Designing a nanobody against a SnoaL-like domain-containing protein

The target was a SnoaL-like domain-containing protein from Hyphomonadaceae.

Target sequence: MGKEAFSRWLAAYAAALSNGNWTSCAKLFTEDAIFLPTPFDSPVRGGDRISAHLQAAWSRFDRVDFTAEAIAPGWAHWHVAAGLDVLEESVRFDGLLNAEFTGAEACTRLVLWTESLSPHEDDILAQRDA

Starting nanobody, numbered sequentially along the chain: QVQLVESGGGLVQAGGSLRLSCAASGFTLGLSVVHWYRQAPGKEREWVAAILVILGSGHYADSVKGRFTISRDNAKNTVYLQMNSLKPEDTAVYYCNVILLLTTEPKYDYWGQGTQVTVSA

Nothing was measured at the bench: all structures and effects on binding were computed predictions.

The first mutant changed the binder's L to F at position 55 in CDR2, and L to R at position 101 and Y to W at position 108 in CDR3. It was predicted to weaken binding greatly, leaving the starting design as the current lead. L55 had only grazed the target's E89, S90 and L117, while L101 had rested against target F61 and L84, and Y108 against target R60. The mutant could not be placed reliably, so its contacts were unknown. A charged arginine at a hydrophobic contact was a plausible cause, though the substitutions were not separated.

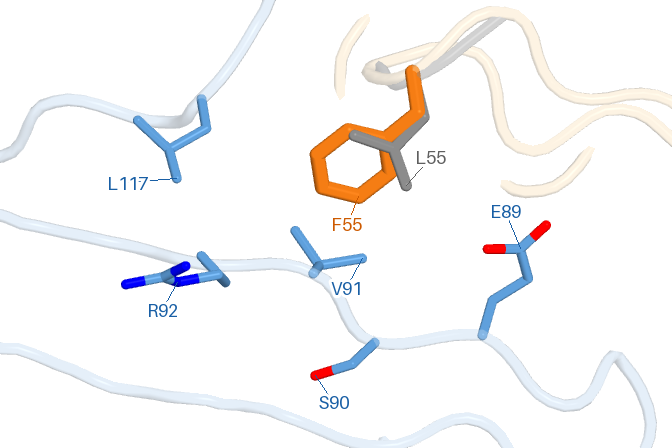
L to F at position 55, overlaid on the earlier pose near target E89, S90 and L117, with the old side chain gray, the new one orange and target residues blue. Throughout, dashed lines are the polar contacts of just the one model drawn; only those that persist from model to model count as bonds in the text.

Changing L to Q at position 100 in CDR3 made the modelled interface deteriorate. L100 had made only glancing contact with target R60, and no dependable binding geometry emerged with glutamine. So light a contact did not explain the loss, although leucine may have helped to shape the loop.

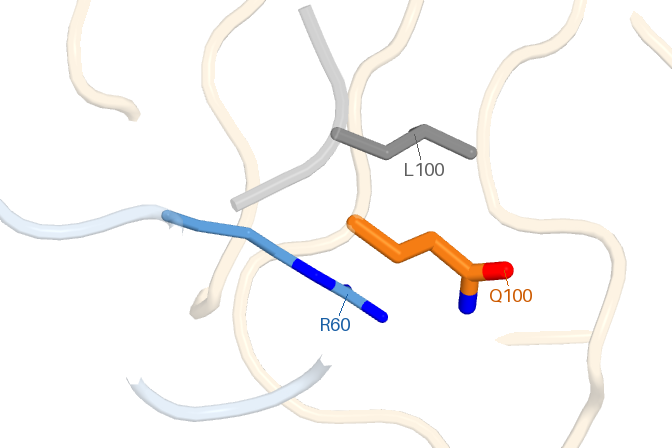
L to Q at position 100, with target R60.

The next mutant combined L to D at position 100 with T to L at position 104, and predicted binding weakened. Aspartate might have been expected to pair with the nearby target R60, but the complex was too uncertain to show any such salt bridge. The binder's T104 had lain against H53, A56 and A57 on a target helix, where a longer leucine may have been hard to accommodate. Either substitution could have been responsible.

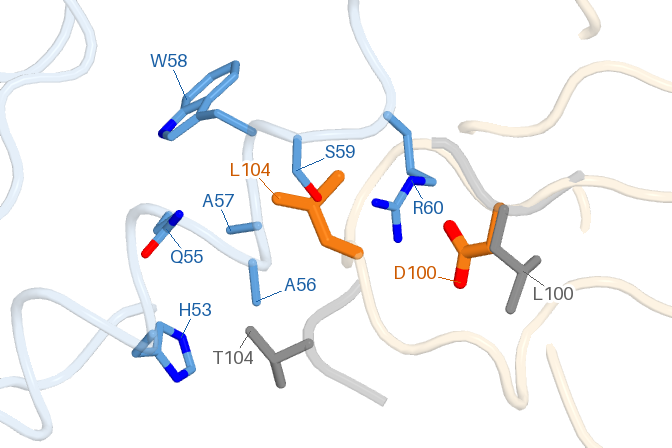
T to L at position 104 and L to D at position 100, overlaid on the earlier pose with target H53, A56, A57 and R60.

T to L at position 104 was then paired with L to M at position 31 in CDR1. This was predicted to weaken binding. L31 had touched target F93 and T104 the target helix, but the model could not settle where their replacements lay. Both mutants carrying L104 had lost ground, which suggested limited room there without isolating the effect.

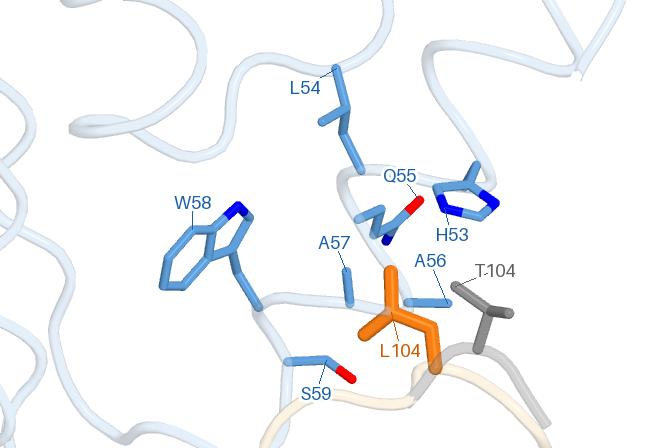
T to L at position 104, overlaid on the earlier pose with target H53, A56 and A57.

In CDR2, I to L at position 54 came with H to Y at position 59, and the modelled interface deteriorated sharply. I54 had fitted against target V91, S116 and S118, with a backbone hydrogen bond to S118. H59 had leaned on target L87 and E89 and hydrogen-bonded to the latter. No trustworthy arrangement was found for the mutant. Leucine's different branching may have spoiled a close fit, or the longer tyrosine may have failed to reproduce histidine's hydrogen bond.

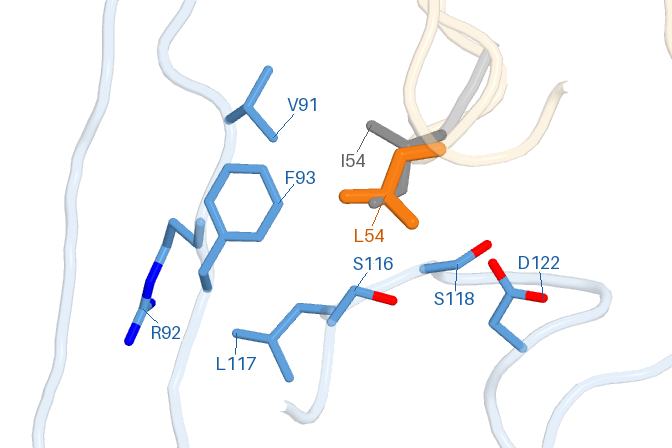
I to L at position 54, with target V91, S116 and S118.

Another mutant carried L to I at position 31 and L to M at position 55. It was predicted to strengthen binding and became the current lead. I31 kept the contact with target F93. Where L55 had merely brushed the surface, M55 settled against target P119, plausibly because its flexible, unbranched side chain could reach the nonpolar proline ring. The binder's L100 also gained a backbone hydrogen bond to target R60. Both substitutions were carried forward, with neither earning the credit alone.

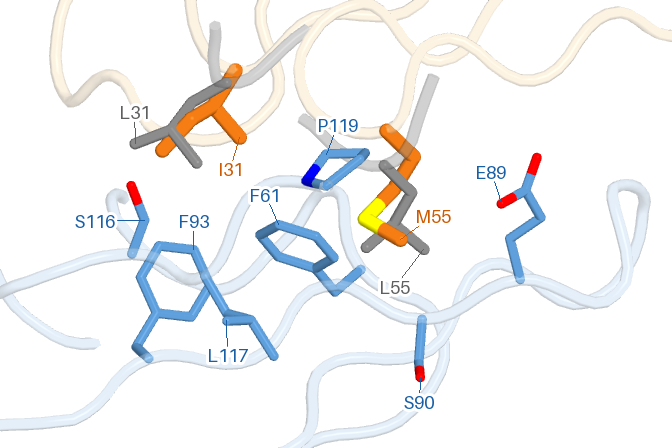
L to M at position 55 and L to I at position 31, with target F93, L117 and P119.

On that background, L to I at position 102 was combined with T to V at position 103. The modelled interface deteriorated. L102 had nestled against target A57, W58 and F93, while T103 made a backbone hydrogen bond to target R60. In the mutant these roles were exchanged: I102 made the backbone bond, and V103 faced target A57, W58, F61 and F93.

The binder also shifted. Its W47, L52 and T104 gained contacts with target V86, L87 and T38, respectively, while its I31, L52 and I54 lost those with target F93, L84 and V91. A hydrophobic residue at 103 may have competed for the aromatic patch and pulled the other loops out of place.

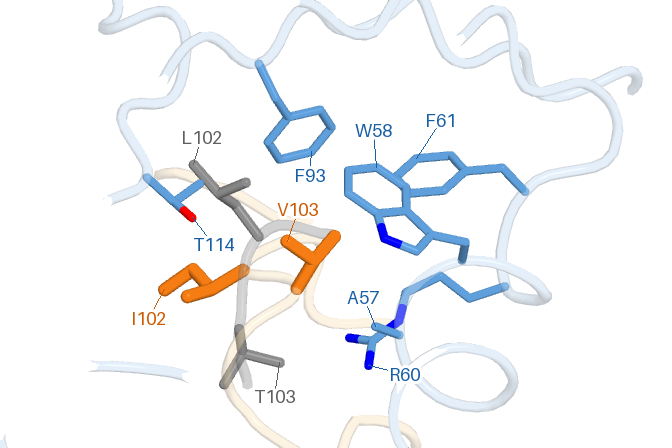
T to V at position 103 and L to I at position 102, with the old binder overlaid on the new pose near target A57, W58, R60, F61 and F93.

A single substitution, L to F at position 102, improved the modelled interface and was carried into the current lead. F102 retained leucine's contacts with target A57, W58 and F93 and added target F61. Elsewhere, the binder's I31 reached target S116. The broad phenyl ring probably filled this aromatic patch more completely than leucine had, and here the gain could be assigned to one substitution.

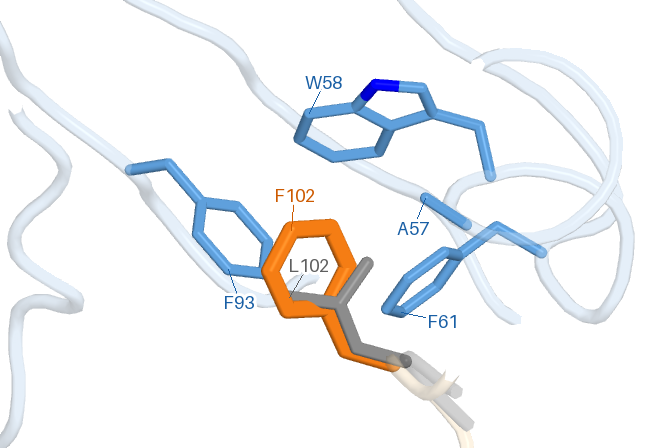
L to F at position 102, with target A57, W58, F61 and F93.

Next came I to V at position 54 together with F to I at position 102. Predicted binding weakened severely. I54 had covered target V91, S116 and S118, and F102 had occupied the aromatic patch, but the mutant had no reliable placement for comparison. Both replacements were hydrophobic but smaller, suggesting that size and shape mattered at one or both sites.

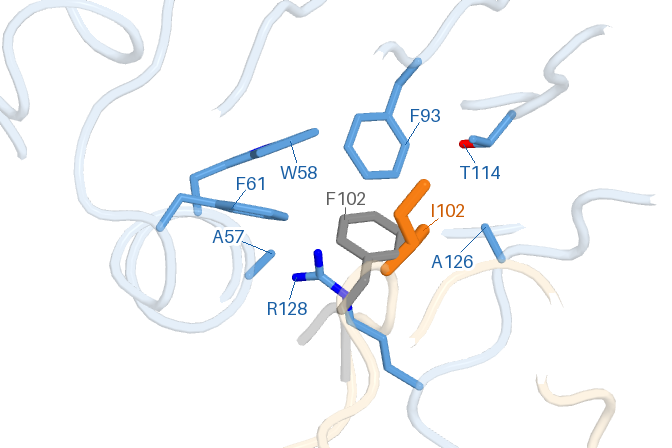
F to I at position 102, with target A57, W58, F61 and F93.

With L to A at position 101, the modelled interface deteriorated greatly. L101 had bridged target F61 and L84, and the model could no longer position the binder with confidence. Alanine's methyl group was probably too short to span those residues. This pointed to L101 as a hydrophobic anchor, consistent with the earlier mutant that included arginine there.

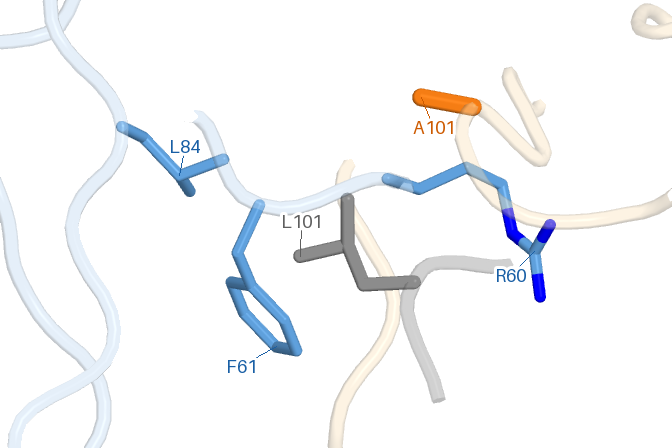
L to A at position 101, overlaid on the earlier pose with target R60, F61 and L84.

T to S at position 104 and K to E at position 107 together left predicted binding essentially unchanged, so the current lead stayed. S104 still touched target H53 but, lacking threonine's methyl group, no longer met target A56 and A57. Neither lysine nor glutamate at 107 made lasting contact with the target. The alanine contacts therefore seemed dispensable, unless the charge reversal offset their loss.

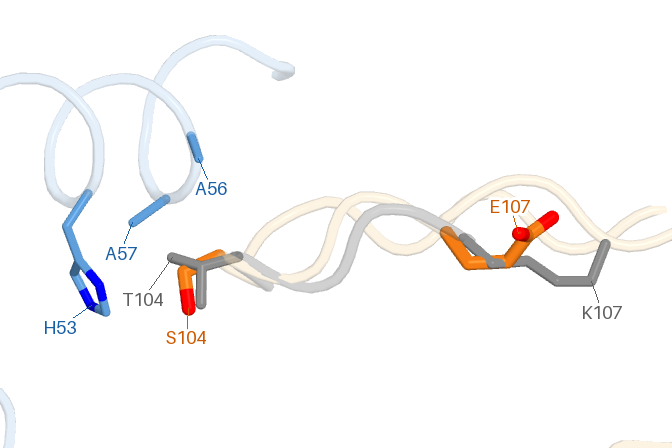
T to S at position 104 and K to E at position 107, with target H53, A56 and A57.

A related mutant combined T to S at position 104, E to D at position 105 and K to E at position 107. It was predicted to strengthen binding, and all three substitutions entered the current lead. Where T104 had rested on target H53, A56 and A57, S104 both touched H53 and hydrogen-bonded to it. Positions 105 and 107 had no persistent target contact before or after. Only D105 distinguished this mutant from the preceding one, so it mattered in this combination, perhaps by adjusting the loop so that the serine hydroxyl could meet the histidine.

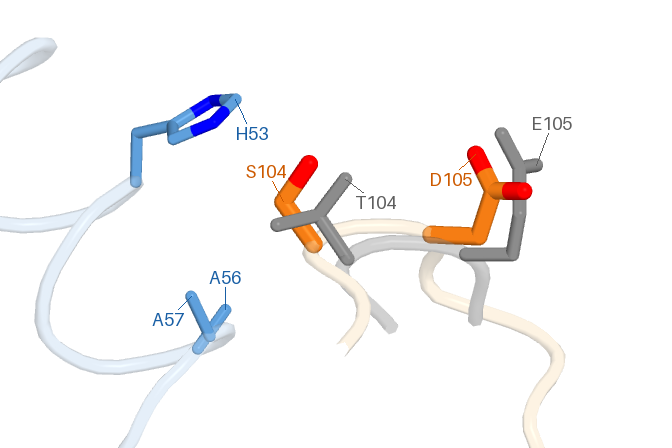
T to S at position 104 and E to D at position 105, with target H53, A56 and A57.

S to G at position 57 was then combined with F to L at position 102, and the modelled interface deteriorated markedly. The binder's S57 had hydrogen-bonded to target E89, which glycine, having no hydroxyl, only skimmed. L102 kept target A57, W58 and F93 but gave up F61 and T114, both reached by F102 in the current lead. The binder's I31 also lost target V91 and S116, and L100 lost its backbone bond to target R60. This agreed with the earlier preference for phenylalanine, although glycine may have shared the blame.

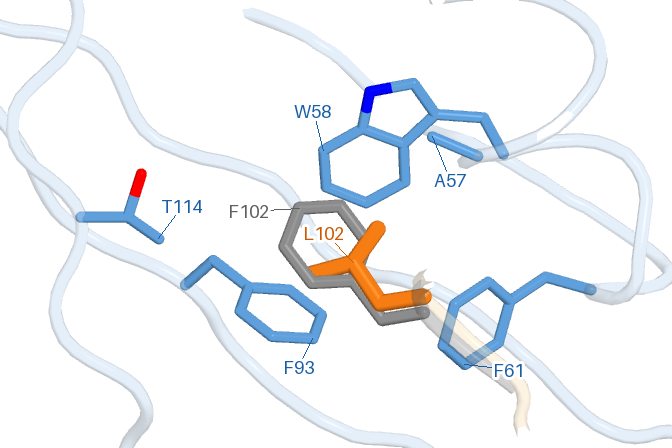
F to L at position 102, with target A57, W58, F61, F93 and T114.

The substitution of T to S at position 103 was predicted to weaken binding. The backbone hydrogen bond to target R60 survived, and the binder's D105 gained one to the same residue. However, S104 lost its hydrogen bond to target H53, and I31 lost contact with target S116. Threonine's branched side chain may have held the loop in a shape that supported those interactions.

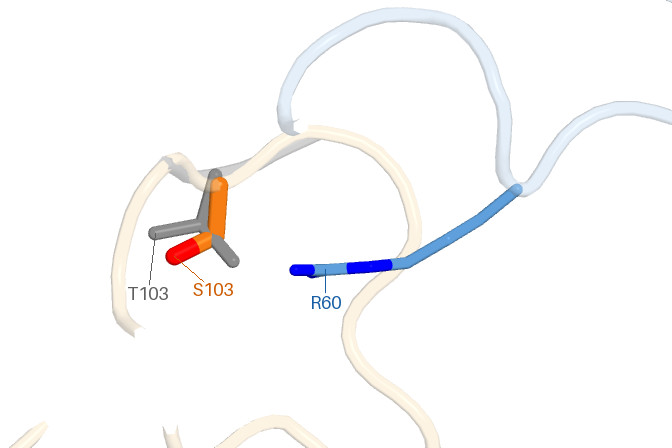
T to S at position 103, with target R60.

Changing T to K at position 103 weakened predicted binding by a wide margin. Lysine preserved the backbone hydrogen bond to target R60, so the contacts did not explain the outcome. Repulsion from the positively charged arginine was one possibility, on top of the loss of threonine's branching.

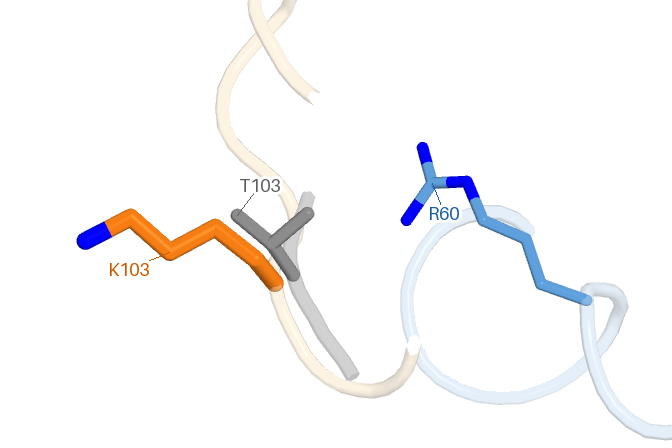
T to K at position 103, with target R60.

The best design overall carried L to I at position 31, L to M at position 55, L to F at position 102, T to S at position 104, E to D at position 105 and K to E at position 107. Its modelled interface was greatly improved over the start, and was predicted with moderate confidence.

Final sequence: QVQLVESGGGLVQAGGSLRLSCAASGFTLGISVVHWYRQAPGKEREWVAAILVIMGSGHYADSVKGRFTISRDNAKNTVYLQMNSLKPEDTAVYYCNVILLFTSDPEYDYWGQGTQVTVSA

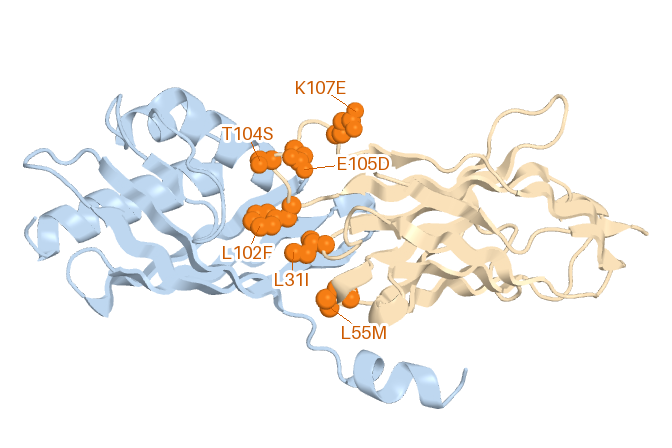
The whole final complex, with the target pale blue, the binder pale orange and side chains that differ from the start as orange spheres.

Taken together, the predictions favored a binder with substantial hydrophobic side chains in CDR3: leucine at 101 against target F61 and L84, and phenylalanine at 102 among target A57, W58, F61, F93 and T114. Beside them, they favored keeping L100 and T103, which made backbone hydrogen bonds to target R60, while Y108 rested against that arginine. A small hydroxyl-bearing residue suited position 104 near target H53, with serine preferred when accompanied by D105 and E107.

In the other loops, the favored design placed nonpolar side chains on the target's strands and neighboring loop: I31 against target V91, F93 and S116, I54 against target V91 and S116 to S118, and M55 against target P119. The binder's S57 and H59 supplied hydrogen bonds to target E89. Support for these choices came only from combined substitutions, and the binder's V33 and L52, which also lined the interface, were never varied.

The predictions argued most directly against shrinking 101 or 102, placing glutamine at 100, or replacing T103 with serine or lysine. More tentatively, they disfavored charge at 100 or 101, valine at 103, leucine at 104, reshaping I54, and replacing the residues that hydrogen-bonded to target E89.